The target is competence protein ComK from an unclassified Absiella: MIYLLYEKYPDVYCLSEKGVHCFKDTHSVKLIDRWCLRYGSSYEGRKAACQKVCGIHQKIPILLSEKTKDILFPLSDIRKDECIWLNYRAIISVKTKKDSVCILFEDGKTITLHKDIRGIKRQQTICKMFLNSLMK

The starting design is a 64-residue minibinder: MKKFNDASIIRIKDGDVNYALVILYDKETNRASPFEIPVEDEDDEELIERAEKMYEERVKEEEQ

Modelled complex:
């Protein structure tokens, strides 16, 4: 299970329960599209669904599985040469630590990021809203 | 003269193990070199220096 994707041109790094793996010469959107295909959909289809349901135009979360609540959400514009994606379902808590955030994942791993907690919380709220709308 | 012109750091704690994923970037070759480095109290500059040293050691071993 994926906890985090870190896209820094030209590669994508993946943190999972198994540790860190590097996908060479690729983009996060290509990887996510591949994973969407396992569920009979595409990145663009999943993106469009969330855009319409949540009324958002930037940093759109991608629902991989409604059953498991695996949702990858970006922390920045995906067109940049650096973008971080987090898995909504894998996050136990997000807390501030000085000028950084500390994220606890379901298996006890934590990471520290130089990011604003408010951006992460906003994205988590959007993911929750999206899931709630699908349950109605 | 520096081989690497950018670096990225993600600090990771897994149980009692603290480490950093340090990624050194070479814009001339468009390649990245990742290193997993044990961390106690090192700042970012110290971690980058350790990663650069590890890279040099790796290159020397490959030349043998």
């Amino acid at each position: 299970m994926i906890y985090l994707l870190y896209e820094k041109y030209p590669d994508v790094y993946c943190l999972s329960e198994k540790g860190v793996h590097c996908f060479k010469d690729t983009h996060s959107v290509k990887l996510i599209d591949r994973w969407c295909l396992r569920y009979g959909s595409s990145y663009e289809g999943r993106k469009a669904a969330c855009q319409k349901v949540c009324g958002i135009h930037q940093k759109i979360p991608i629902l991989l599985s409604e059953k498991t609540k695996d949702i990858l959400f970006p922390l920045s514009d995906i067109r940049k040469d650096e973008c971080i994606w987090l898995n909504y379902r894998a996050i136990i808590s997000v807390k501030t630590k000085k000028d950084s955030v500390c994220i606890l994942f379901e298996d006890g791993k934590t990471i520290t990021l130089h990011k604003d907690i408010r951006g992460i919380k906003r994205q988590q709220t959007i993911c929750k809203m999206f899931l709630n709308s699908l349950m109605k | 003269m520096k081989k690497f012109n950018d670096a990225s750091i993600i600090r990771i704690k897994d149980g009692d193990v603290n480490y950093a994923l340090v990624i050194l970037y070479d814009k001339e070759t468009n390649r990245a070199s990742p290193f997993e480095i044990p961390v106690e109290d090192e700042d970012d500059e110290e971690l980058i220096e350790r990663a650069e040293k590890m890279y040099e050691e790796r290159v020397k071993e490959e030349e043998q």

The binder's first strand pairs with a target strand, the backbones of binder Arg11 and Lys13 hydrogen bonding to those of target Thr112 and Thr110. Nearby, side chains from the binder's sheet cover a patch formed by target Tyr6, Tyr13, Ile111 and Leu113, while binder Asp6 and Asp14 form salt bridges with target Lys8 and Lys109. All structures and binding effects described here are computed, not measured.

Round 1 puts tryptophan in place of binder Ile12 and valine in place of Asn30, and the modeled complex is destabilized. Ile12 originally grazes target Val20, Thr110 and Ile111, and Asn30 grazes target Tyr9 and Pro10. The variant cannot be placed reliably, perhaps because tryptophan is too bulky beside the paired strands.

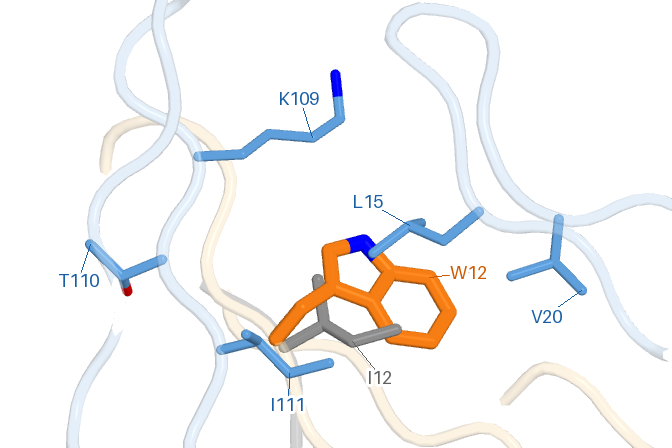
Tryptophan (orange) in place of binder Ile12 (gray), with target residues including Val20, Thr110 and Ile111 in blue. These views use one predicted model apiece and draw its polar contacts as dashes; a bond that most other predictions lack is treated as absent in the text.

In round 2, leucine in place of Ile12 with glutamate in place of Lys13 is predicted to be strongly unfavorable for binding. No dependable pose emerges. Lys13 bonds to target Thr110 through its backbone, as glutamate also could, so altered side-chain shape or charge is the likelier cause.

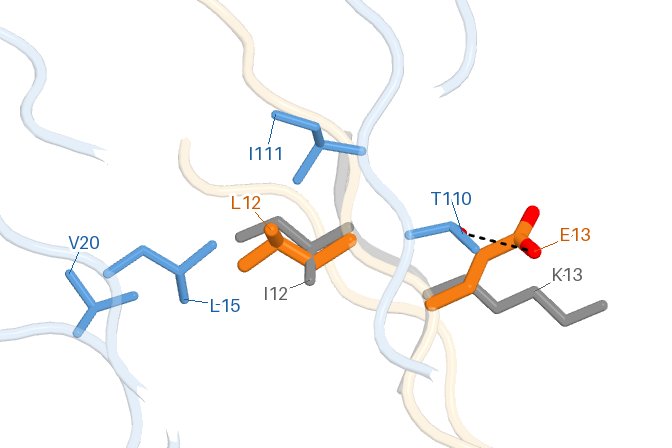
Leucine and glutamate in place of binder Ile12 and Lys13, with target Leu15, Val20, Thr110 and Ile111.

With threonine in place of Ile10 and phenylalanine in place of Tyr25, the round 3 variant's predicted grip is far looser. Ile10 had rested against target Tyr6, Ile111 and Leu113, and Tyr25 against target Lys8. The new pose is uncertain, but a smaller, polar threonine plausibly covers that hydrophobic patch poorly.

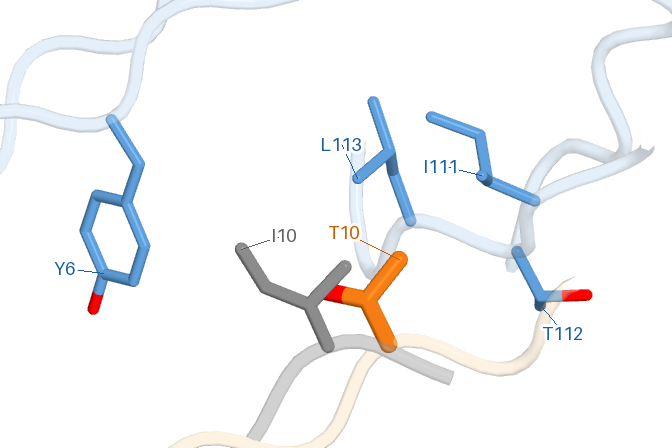
Threonine in place of binder Ile10, with target Tyr6, Ile111 and Leu113.

For arginine in place of Lys13 and aspartate in place of Glu49, in round 4, computed affinity stays about level. Arginine keeps the backbone bond to target Thr110, and neither acid at helix position 49 makes lasting target contact. The starting design remains the best design so far.

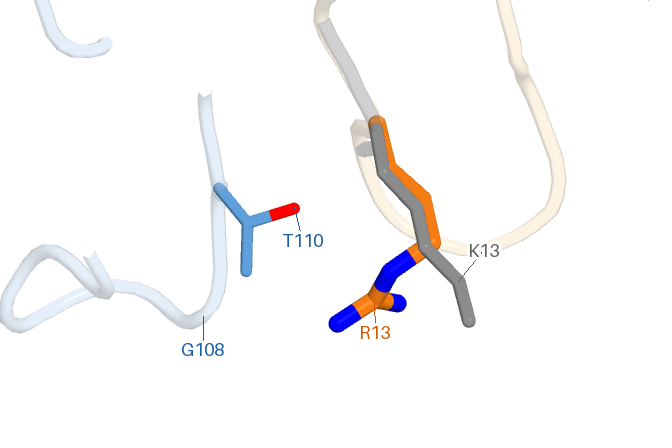
Arginine in place of binder Lys13, with target Gly108 and Thr110.

When round 5 models leucine in place of Ile10 and arginine in place of Glu36, the complex is stabilized. Leucine stays against target Tyr6 but no longer packs with Ile111 or Leu113, and position 36 only brushes target Val20 either way. These contacts do not explain the gain, and neither edit is isolated. Both are carried forward.

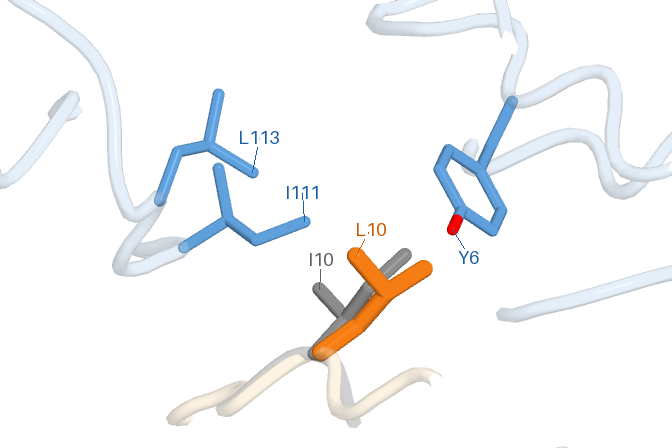
Leucine in place of binder Ile10, with target Tyr6, Ile111 and Leu113.

In round 6, valine in place of both Ser8 and Tyr25 is unfavorable for predicted binding. Binder Val8 lies against target Tyr6 and Lys8 but lacks the hydroxyl for serine's hydrogen bond to Tyr6, a likely cost. Position 25 trades a faint contact with target Tyr9 for one with Lys8. Binder Ile23 also loses target Tyr6, and binder Asp6 nears the like-charged target Glu82.

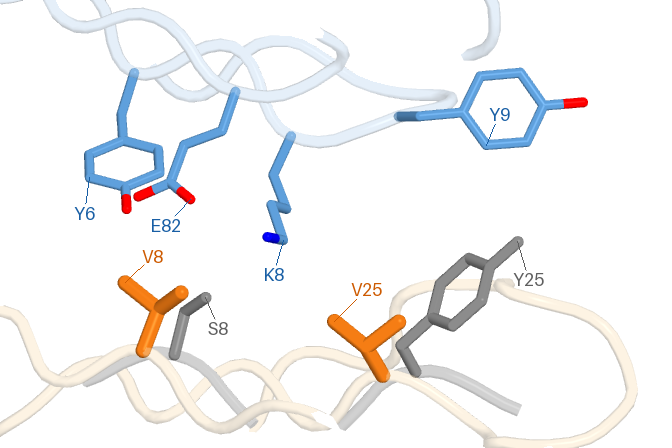
Valines in place of binder Ser8 and Tyr25, with target Tyr6, Lys8, Tyr9 and Glu82.

Round 7 puts arginine in place of Lys13 and lysine in place of Asn30, and the modeled grip is about as tight as before. Arginine adds packing to the backbone bond with target Thr110. Position 30 loses its hydrogen bond and most contact with target Tyr9, while binder Tyr25 settles against that ring, so gains and losses may cancel.

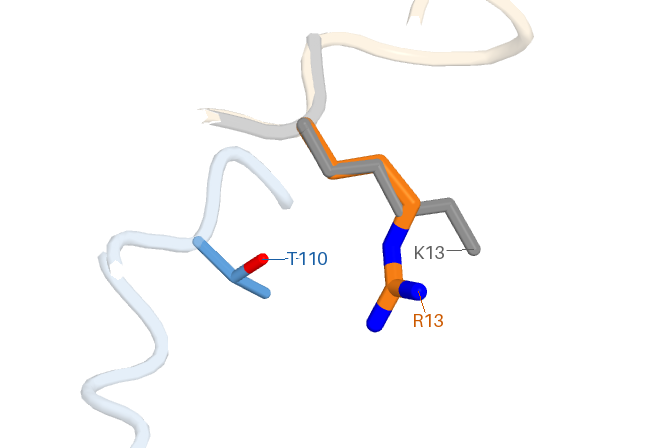
Arginine in place of binder Lys13, with target Thr110.

For leucine in place of Ile12 and histidine in place of Arg36, in round 8, predicted affinity falls sharply. Ile12 had packed against target Ile111, and Arg36 had only skimmed target Val20; the variant has no reliable pose. Both Leu12 variants fare badly, suggesting that this strand prefers beta-branched isoleucine, although each carries a second edit.

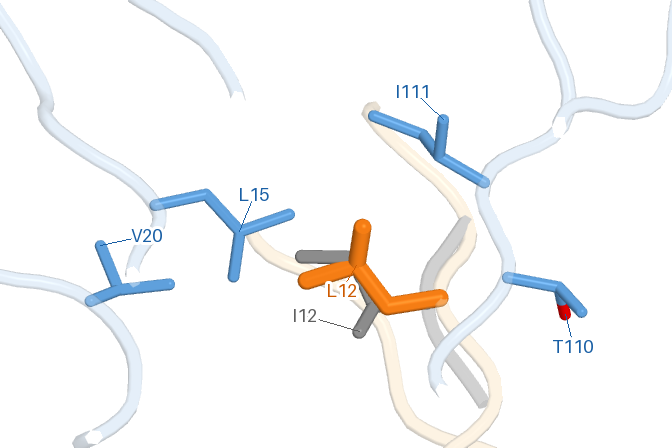
Leucine in place of binder Ile12, with target Leu15, Val20 and Ile111.

When methionine in place of Leu21 and tyrosine in place of Asn30 are modeled in round 9, the complex is essentially unaffected. Packing at position 21 moves from target Tyr13 to Val20, and binder Tyr30 lies against target Tyr9 without asparagine's hydrogen bond. The exchanges appear roughly even.

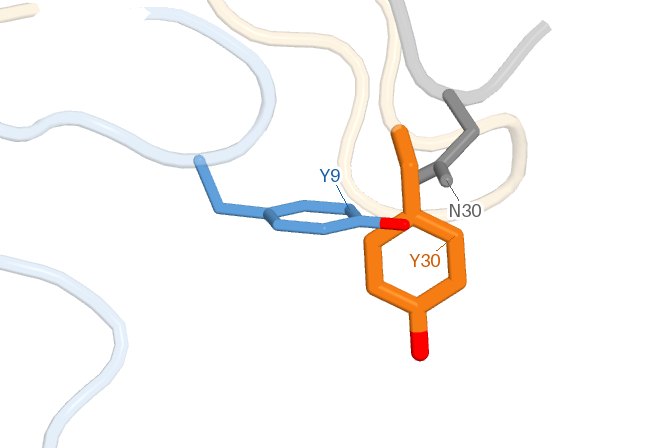
Tyrosine in place of binder Asn30, with target Tyr9.

Glycine in place of Ala32, in round 10, is about neutral for computed binding. Alanine lightly touches target Pro10, Asp11 and Tyr13, and glycine grazes only Asp11, so the methyl group seems to contribute little.

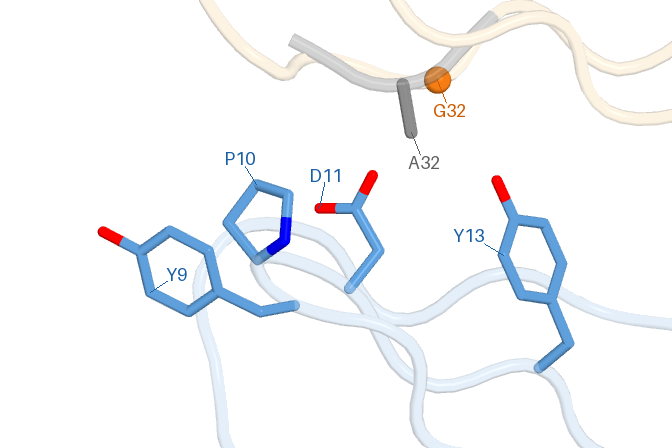
Glycine in place of binder Ala32, with target Pro10, Asp11 and Tyr13.

With glutamate in place of Asp14 and isoleucine in place of Tyr25, the round 11 variant's predicted grip is looser. Glutamate still lies against target Lys109 but loses the salt bridge, perhaps because its extra length misplaces the charge. Isoleucine packs with target Lys8, where tyrosine had brushed target Tyr9. The round 5 design remains the best design so far.

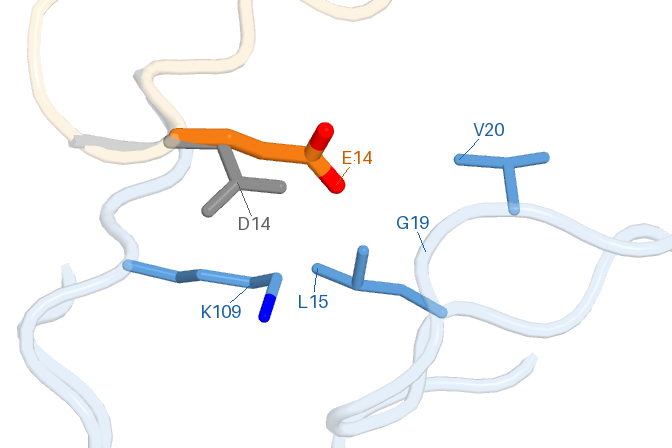
Glutamate in place of binder Asp14, with target Leu15, Val20 and Lys109.

For glutamate in place of Asp44, alone in round 12, computed affinity rises. This helix position makes only glancing contact with target His114 before and after, but binder Ala32 gains a backbone hydrogen bond to target Lys24. The benefit may therefore be indirect. The edit is carried forward.

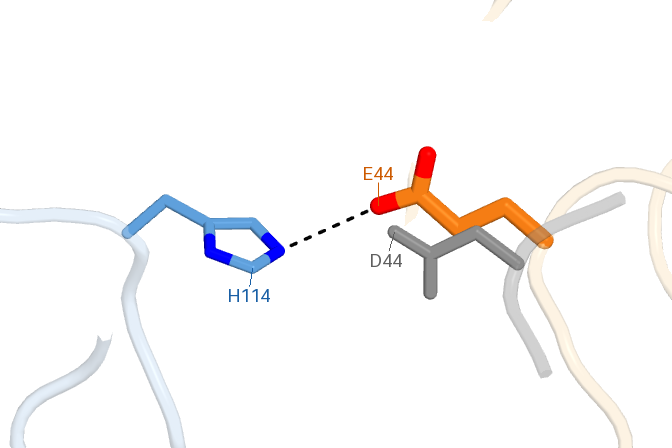
Glutamate in place of binder Asp44, with target His114.

When round 13 models arginine in place of Leu10 and glutamine in place of Asn30, the complex is greatly destabilized. The old residues sit against target Tyr6 and Tyr9, respectively, and the variant cannot be positioned with confidence. As with threonine earlier, a polar side chain at position 10 probably suits the hydrophobic patch badly.

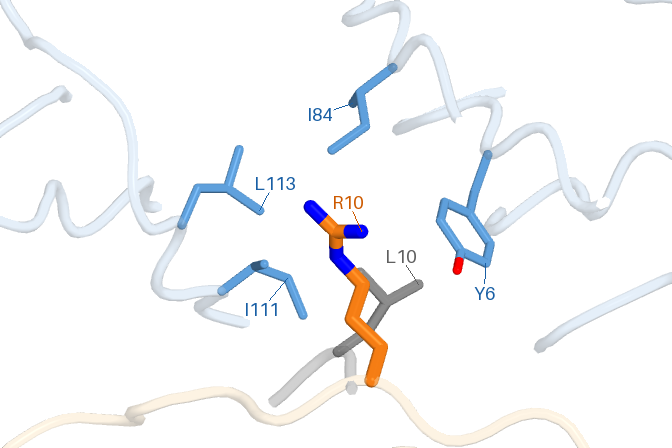
Arginine in place of binder Leu10, with target Tyr6, Ile84, Ile111 and Leu113.

In round 14, tyrosine in place of Arg11 with glutamate in place of Arg36 is predicted to be unfavorable for binding. The backbone bond from position 11 to target Thr112 persists, as does the light touch of position 36 on target Val20. The binder becomes more negative, but the contacts leave the loss unexplained.

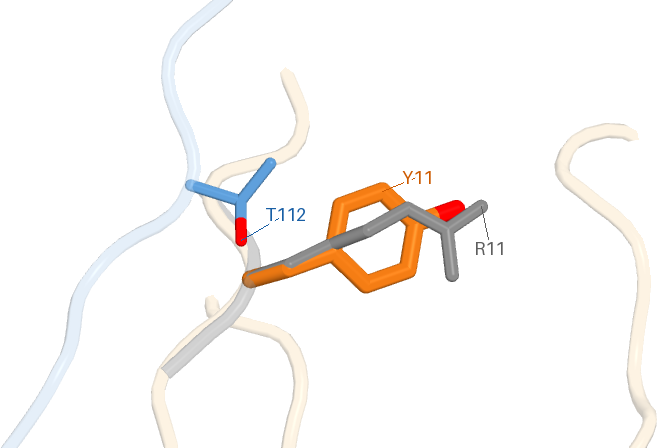
Tyrosine in place of binder Arg11, with target Thr112.

With leucine in place of Ile23 as its sole edit, the round 15 variant's modeled grip is far looser. Both isomers contact target Tyr6 and Tyr13. However, binder Ala32 loses its bond to target Lys24 and binder Pro34 leaves target Tyr13, while binder Arg31 gains salt bridges with target Asp11 and Asp25. The changed branching seems to shift the neighboring third strand, at a cost the new bridges do not repay.

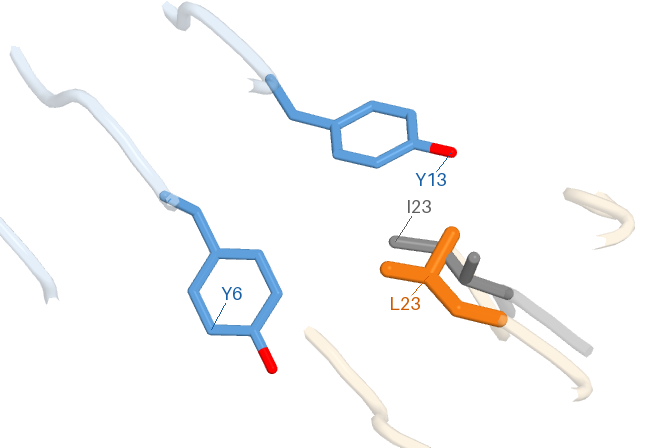
Leucine in place of binder Ile23, with target Tyr6 and Tyr13.

For phenylalanine in place of Ser8 and asparagine in place of Ile12, in round 16, predicted affinity falls steeply. Ser8 had hydrogen bonded to target Tyr6 and Lys8, and Ile12 had leaned on target Ile111. No trustworthy pose results, but phenylalanine's ring cannot replace those bonds and asparagine offers little hydrophobic surface, so either could be responsible.

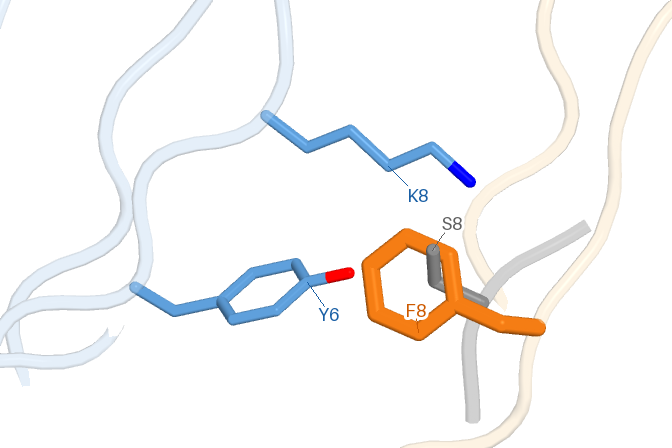
Phenylalanine in place of binder Ser8, laid onto the earlier design's pose, with target Tyr6 and Lys8.

When round 17 models tyrosine in place of Arg11 and threonine in place of Ala32 on the round 12 design, the complex is stabilized. Binder Tyr11 keeps the backbone bond to target Thr112. Threonine retains the backbone bond to target Lys24 and adds hydrogen bonds and packing with target Asp11 and Tyr13, which suit a side chain bearing both a hydroxyl and a methyl. It is the likelier source of the gain, though it is never tested alone.

Elsewhere, binder Ser8 gains packing with target Lys8 and a hydrogen bond to target Glu82, which binder Asp6 approaches despite their like charges. Binder Leu21, Tyr25 and Asn30 lose their packing with target Tyr13, Lys8 and Tyr9, respectively. Both edits are kept.

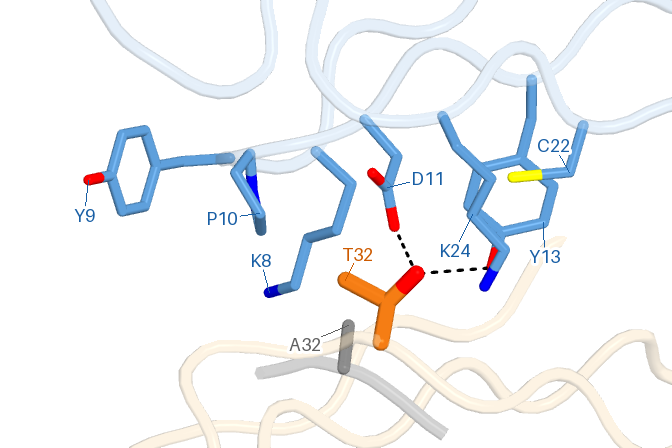
Threonine in place of binder Ala32, with target Asp11, Tyr13 and Lys24.

The best design overall carries Leu10, Tyr11, Thr32, Arg36 and Glu44, has a confidently modeled interface, and is predicted to bind far better than the start: MKKFNDASILYIKDGDVNYALVILYDKETNRTSPFRIPVEDEDEEELIERAEKMYEERVKEEEQ

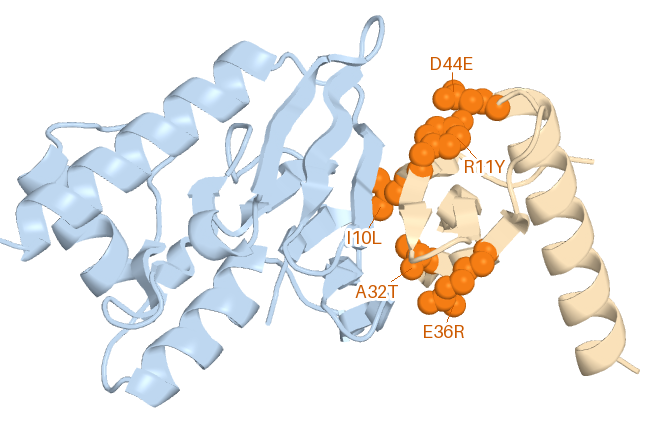
The final complex, with the target pale blue, the binder pale orange and the side chains that differ from the start as orange spheres.

The predictions favor a binder that pairs its backbone at positions 11 and 13 with target Thr112 and Thr110, and lays hydrophobic side chains over target Tyr6, Tyr13 and Ile111. On the binder, these are leucine at position 10 and isoleucine at 12 and 23, supported by Pro34, with Leu21 against target Val20 and Tyr25 against target Tyr9 and Pro10. Around this core, they favor short polar residues: binder Ser8 for target Tyr6, Lys8 and Glu82, binder Thr32 for target Asp11 and Tyr13, and binder Asp6 and Asp14 for target Lys8 and Lys109. Binder position 30 appears to accept some variation.

The clearest thing to avoid is leucine at binder position 23, where similar chemistry in a different shape carries a large predicted cost. On the weaker evidence of paired edits, the predictions also disfavor polar or charged residues at 10, replacing Ile12 or Tyr25, hydrophobic residues at 8, and a longer acid at 14.